User: The target is a YolD-like family protein from Bacillota, possibly just one domain of it, and the binder is a nanobody.

Target sequence: MKEEDRGMKKWAPYKSLIEQGAALNKLRYQKNKIEKPKISNERAEEINSILSFYDNETLAIKYFKDGYLYWIEGKLDKIDPLFKCLEINKHTIAFKDIIEVIKK

Starting nanobody: EVQLAESGGGLVEPGGSLRLSCAASGRTISGLVLGWGRQAPGKQRELVATILVKGITSYVDSVKGRFTISRDNAKNTVYLQMNSLKPEDTAVYYCNASRLIRRGPGDESWGQGTQVTVSS

Backbone model:
């Protein structure tokens, strides 16, 4: 789980301490946050190449948000160098938060 | 290192048009984001338009619909067509070349600038 805790098939007494459970969930969420990963120069060049030459291909993008890493797939709806962000499947991701881009 | 040289600035009346040109040299601009920025008196320089390798453009709201950025790969040149000019467009206009993921100051280049003055 890092999961670690308990598998999806296991159940905890969710309601046993509703207020204490909510506080513990918030603490766990905060405790599990990581720092934004640094990317290598090679990775930055690959991201720059894929995005600068974008021609409507489907991408998988790994990005950092509020202490966590996520993947999202799709075609880009927008690439905005002025505001330094892109849009993919209705999500807006700042360029600074992009960790990896893969062409599908 | 890319060198950028702007031209086409001048004095124009409100409602008029100008076309700025920026010649790039020194290295290929393939893979770079090209753009135009401007610096009005007493203000910080701001990008107003960008164009990607495949022609995707972006504009700030204040110039959208009035300014058009384009590039001519055969001439290694980027252009800014400015229509319906307003006094608030008065600024030094700079050509810009940069990367989407910038790792440091060397990932962005500016030209020397060309003055655009919009005045009655």
């Amino acid at each position: 789980m890092k999961e670690e805790d308990r598998g999806m098939k296991k159940w905890a007494p969710y309601k046993s301490l509703i207020e204490q459970g909510a506080a513990l969930n918030k603490l766990r969420y905060q405790k599990n946050k990581i720092e934004k990963p640094k990317i290598s120069n090679e990775r930055a060049e690959e991201i720059n190449s894929i995005l600068s030459f974008y021609d409507n291909e489907t991408l998988a993008i790994k990005y950092f948000k509020d202490g966590y890493l996520y993947w999202i797939e799709g075609k880009l709806d927008k690439i905005d160098p002025l505001f330094k962000c892109l849009e993919i499947n209705k999500h807006t991701i700042a360029f600074k938060d992009i960790i990896e881009v893969i062409k599908k | 290192e890319v060198q950028l040289a702007e031209s086409g600035g001048g004095l124009v009346e409100p409602g008029g048009s100008l076309r700025l040109s920026c010649a790039a040299s020194g290295r290929t601009i393939s893979g770079l984001v090209l753009g135009w920025g401007r610096q009005a008196p007493g203000k910080q320089r701001e990008l107003v338009a960008t164009i990607l390798v495949k022609g995707i453009t972006s504009y700030v709201d204040s110039v959208k619909g009035r300014f058009t950025i384009s590039r001519d790969n055969a001439k290694n040149t980027v252009y800014l067509q400015m229509n319906s000019l307003k006094p608030e467009d008065t600024a030094v206009y700079y050509c810009n070349a940069s990367r989407l993921i910038r790792r440091g100051p060397g990932d962005e280049s500016w030209g020397q600038g060309t003055q655009v003055t919009v005045s009655s």

Where does the nanobody sit?

Advisor: It covers a target helix carrying A44, E45, N48, L51, S52 and F53, along with nearby I39, F95 and the stretch from I79 to K84. All structures and binding outcomes here are computed predictions, not measurements. Numbering is sequential along each chain, not an antibody scheme.

User: What does S30R in CDR1 do?

Advisor: Predicted affinity rises, and this mutant becomes the working design. Serine and arginine both only graze target F53, so the local contacts don't explain the gain. Elsewhere, binder L100 picks up target I79.

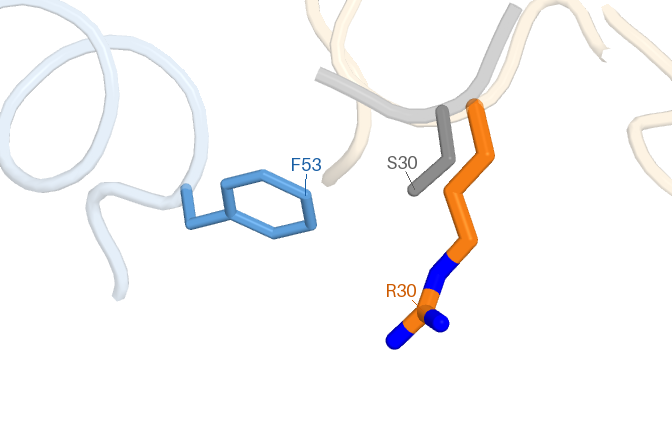
S30R near target F53, with the old side chain gray, the new one orange and target residues blue. The close-ups each come from a single predicted structure, whose polar contacts are dashed; the description keeps to bonds found in a majority of the models.

User: And L52M/I101P/R102P?

Advisor: That is expected to hurt badly, so it is dropped. In CDR2, methionine trades target P81 for S52. In CDR3, P102 reaches target F95, but P101 loses the backbone hydrogen bond to target N48, as proline has no amide hydrogen to donate. Binder S58 and R103 also lose hydrogen bonds, and the blame can't be assigned to one replacement.

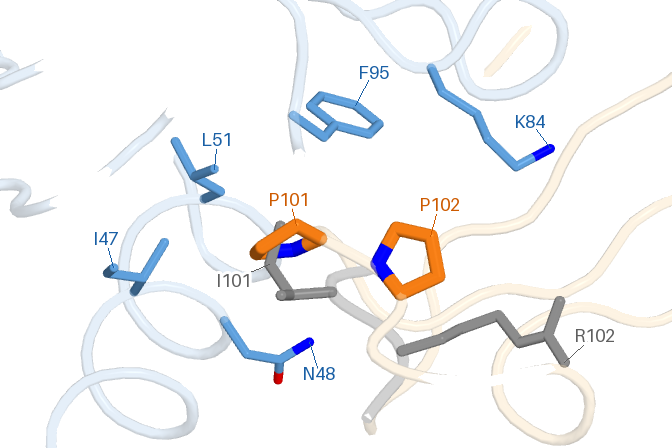
I101P/R102P with target I47, N48, K84 and F95.

User: What about S58N in CDR2?

Advisor: It is expected to help and joins S30R in the working design. Serine hydrogen-bonds to target D80 and touches L82. Asparagine bonds to the backbone of target I79 and lies against D80, P81 and L82, so its extra reach may improve the fit.

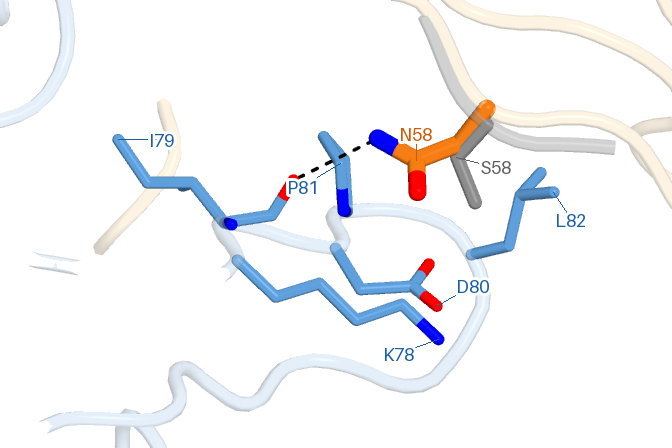
S58N beside target I79, D80, P81 and L82.

User: How does R102I fare?

Advisor: Predicted affinity holds steady, and the working design stays as it is. Isoleucine removes a positive charge near target K84 and hardly contacts that lysine. However, binder I101 loses some packing and R103 its bond to the target I39 backbone, which may offset any relief.

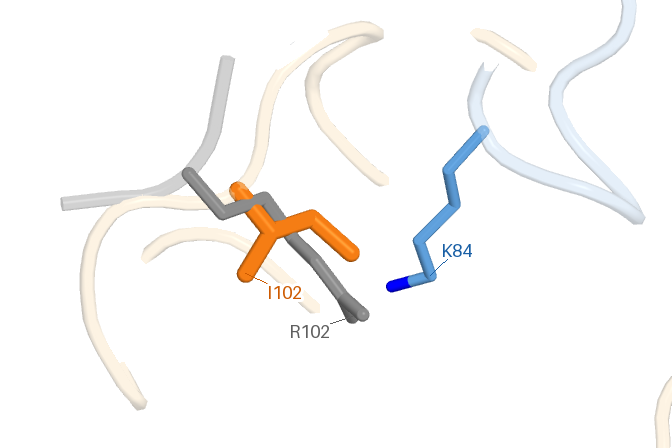
R102I near target K84.

User: Take G31M/N58I/R103F.

Advisor: Predicted affinity falls sharply, and the mutant is discarded. M31 meets target S49 and F53 but gives up glycine's backbone bond to target S52, while I58 makes no lasting contact. F103 rests against target I39, A44 and I47, without arginine's hydrogen bonds. Binder V33, L47 and T50 also lose contacts with target P81 or L82, suggesting a loosened hold on that loop.

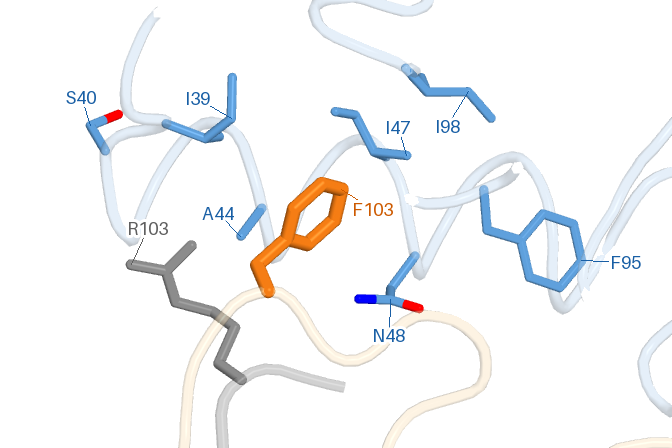
R103F among target I39, A44 and I47.

User: Does I101V matter?

Advisor: No real change is expected, so isoleucine stays. Valine keeps the backbone bond to target N48 and the contact with I47, though it no longer reaches F95. That suggests the backbone bond counts for more here than side-chain size.

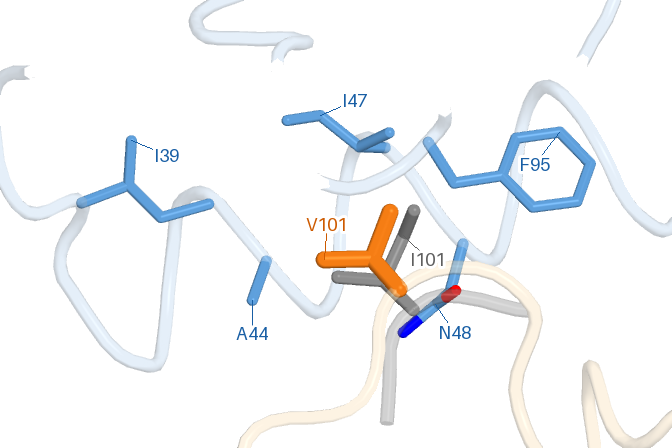
I101V with target I47, N48 and F95.

User: What happens with I56Y/N58I/L100F?

Advisor: A large drop in affinity is predicted, and none of these is kept. Binder residue 56 leaves target Y54 and only skims I79. I58 still touches target P81 and L82, but its side chain cannot hydrogen-bond to I79. F100 keeps most of leucine's contacts yet loses target P81. Any of these could contribute.

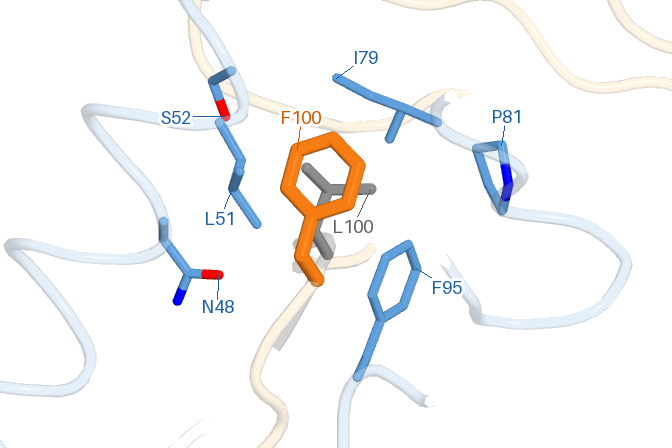
L100F among target L51, I79, P81 and F95.

User: And L52H/Y59N/R102K?

Advisor: This is expected to hurt, so it is set aside. H52 bonds to the backbone of target L51 but leaves P81. Binder residue 59 remains at the fringe of target L82, and K102 keeps a positive charge near target K84. Binder N58 loses its bond to target I79, though no single cause stands out.

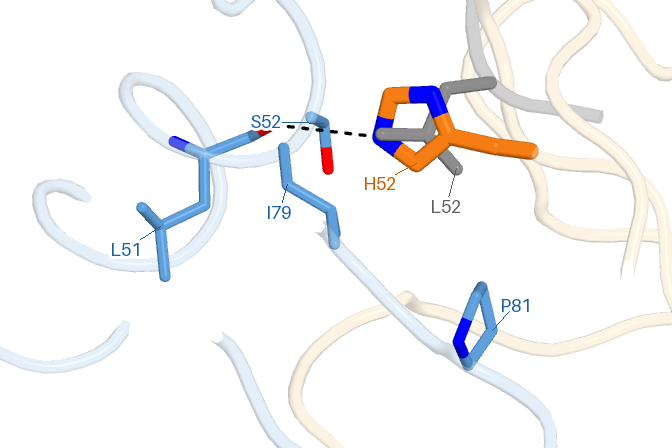
L52H with target L51, S52, I79 and P81.

User: What does K54I do in CDR2?

Advisor: Predicted affinity falls, and lysine stays. Isoleucine keeps the contact with target F53 and adds target Y54, while binder N58 and R103 each lose some packing. Extra nonpolar contact isn't automatically useful, and this spot may suit a flexible, polar residue better.

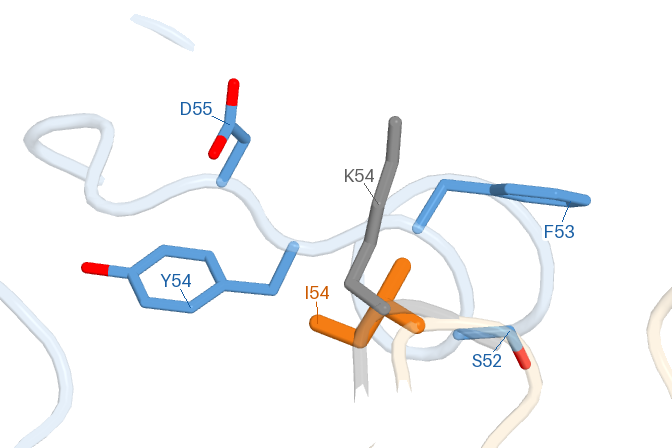
K54I beside target F53 and Y54.

User: How about L52D/R102I/R103Y?

Advisor: Together they raise predicted affinity, and all three enter the working design. D52 gives up leucine's packing with target I79 and P81, I102 removes the charge near target K84, and Y103 lies against target I39 and A44 without arginine's hydrogen bonds. Binder K54 trades its contact with target F53 for a bond to the target Y54 backbone. Binder V60 reaches target L82, while N58 loses target I79 and P81.

R102I alone makes no predicted difference in the earlier design, so the gain probably involves the other replacements, but neither is isolated.

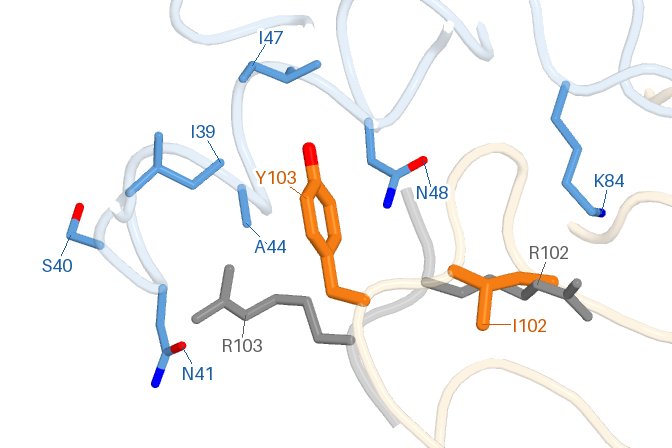
R103Y/R102I with target I39, A44 and K84.

User: From there, what does V33A/L100V/I102P do?

Advisor: It is expected to hurt greatly and is not carried forward. A33 no longer reaches target P81. V100 touches only target N48, abandoning leucine's hydrophobic partners L51, I79, P81 and F95, and P102 just brushes target F95. The shorter side chains plausibly leave that patch poorly covered, although the proline could also contribute.

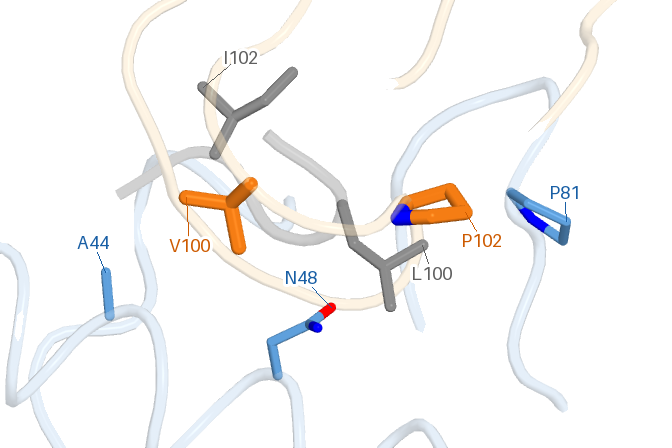
L100V/I102P with target A44, N48 and P81, the old binder overlaid on the new pose.

User: What about R99L in CDR3?

Advisor: Predicted affinity is essentially unchanged, and arginine is retained. Leucine loses the salt bridge to target E45 and most of the contact with N48. The bridge seems to add little, perhaps because water competes well for those charges.

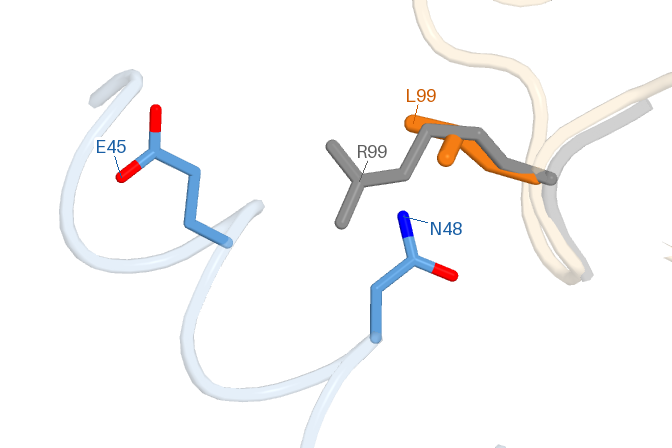
R99L near target E45 and N48.

User: And V33G in CDR1?

Advisor: Predicted affinity plunges, so valine stays. Glycine has no side chain to meet target P81, and a regained backbone bond from binder L100 to target N48 doesn't compensate. As a lone replacement, this points to valine's small hydrophobic contact being important, though glycine may also loosen the nanobody's backbone.

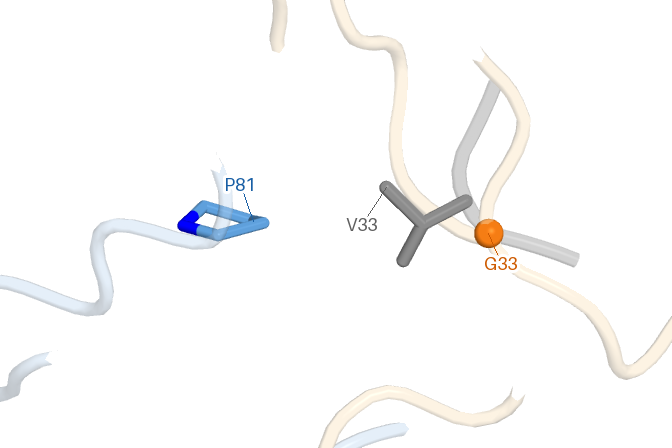
V33G beside target P81.

User: How does N58Y/Y59R/Y103F come out?

Advisor: Much weaker binding is predicted, and the working design stands. Y58 keeps target L82 but loses D80, R59 loses tyrosine's faint contacts with target L82 and F83, and binder T50 slips off target P81. F103 extends its contacts to target I47 and I98, which doesn't rescue the combination.

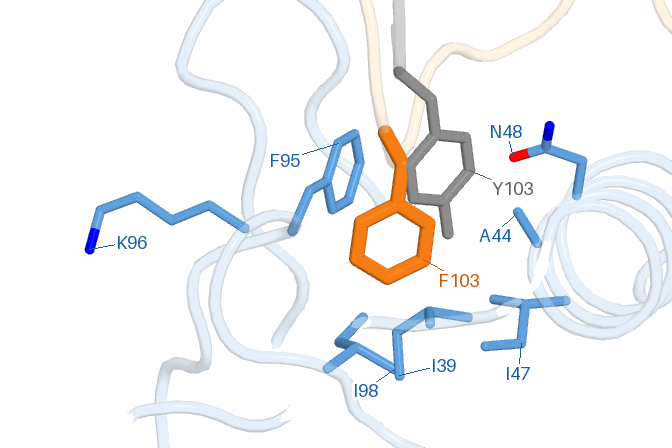
Y103F among target I39, A44, I47 and I98.

User: What does N58Y do alone?

Advisor: It is expected to hurt, so asparagine remains. Tyrosine keeps target D80 and L82, adds P81 and bonds to the I79 backbone, so the contacts don't explain the loss. The ring may simply fit less comfortably. The drop is smaller than with N58Y/Y59R/Y103F, suggesting that the other replacements add to the cost there.

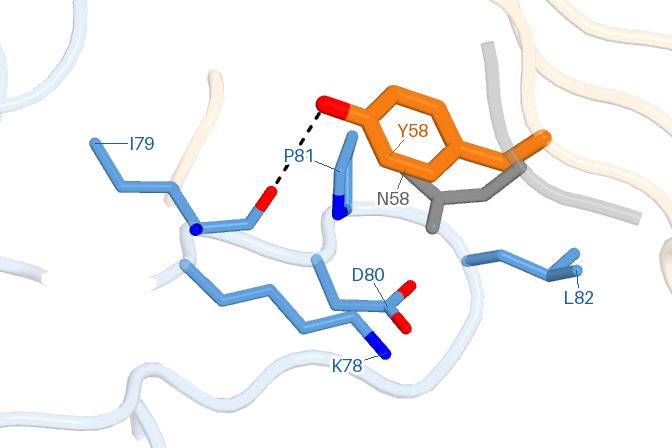
N58Y beside target I79, D80, P81 and L82.

User: And R99I/L100V/Y103F?

Advisor: Predicted affinity falls steeply, and this mutant is rejected. I99 loses the salt bridge to target E45, and F103 keeps tyrosine's contacts with target I39 and A44. V100 holds target L51 and F95 but loses I79 and P81, and binder T50 also leaves P81. Since R99L loses the same bridge at no predicted cost, L100V is a reasonable suspect, though it isn't isolated.

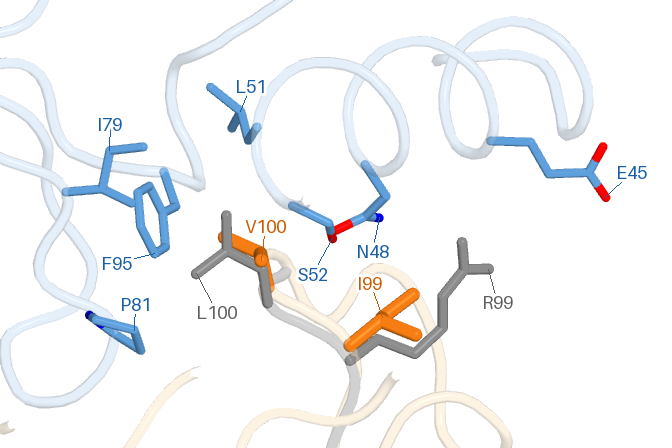
L100V/R99I with target E45, N48, L51, I79, P81 and F95.

User: Which design is best overall?

Advisor: It is S30R/L52D/S58N/R102I/R103Y, with a confidently modelled interface and a predicted affinity far above that of the starting nanobody.

Final nanobody: EVQLAESGGGLVEPGGSLRLSCAASGRTIRGLVLGWGRQAPGKQRELVATIDVKGITNYVDSVKGRFTISRDNAKNTVYLQMNSLKPEDTAVYYCNASRLIIYGPGDESWGQGTQVTVSS

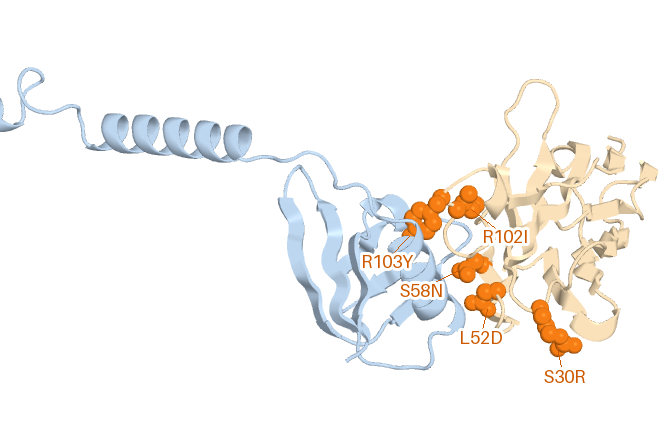
The final complex, with the target pale blue, the binder pale orange and side chains that differ from the start as orange spheres.

User: So what does this target want from a binder?

Advisor: The predictions favor close nonpolar cover of target P81 and L82, supplied by binder V33, L47, T50 and V60, with V33 the best supported. They favor leucine at binder position 100, spanning target L51, I79, P81 and F95, although its alternatives appear only in combinations. Position 101 suits isoleucine or valine, with a backbone free to hydrogen-bond to target N48.

On the binder, the predictions also prefer asparagine to serine or tyrosine at 58, lysine to isoleucine at 54, and arginine to serine at 30. Y103 against target I39 and A44 is favored as part of a set with D52 and I102, while the salt bridge from R99 looks dispensable. They argue against stripping the side chain from position 33 and, less certainly, against resizing L100, placing isoleucine at 58 or putting proline at 101 or 102.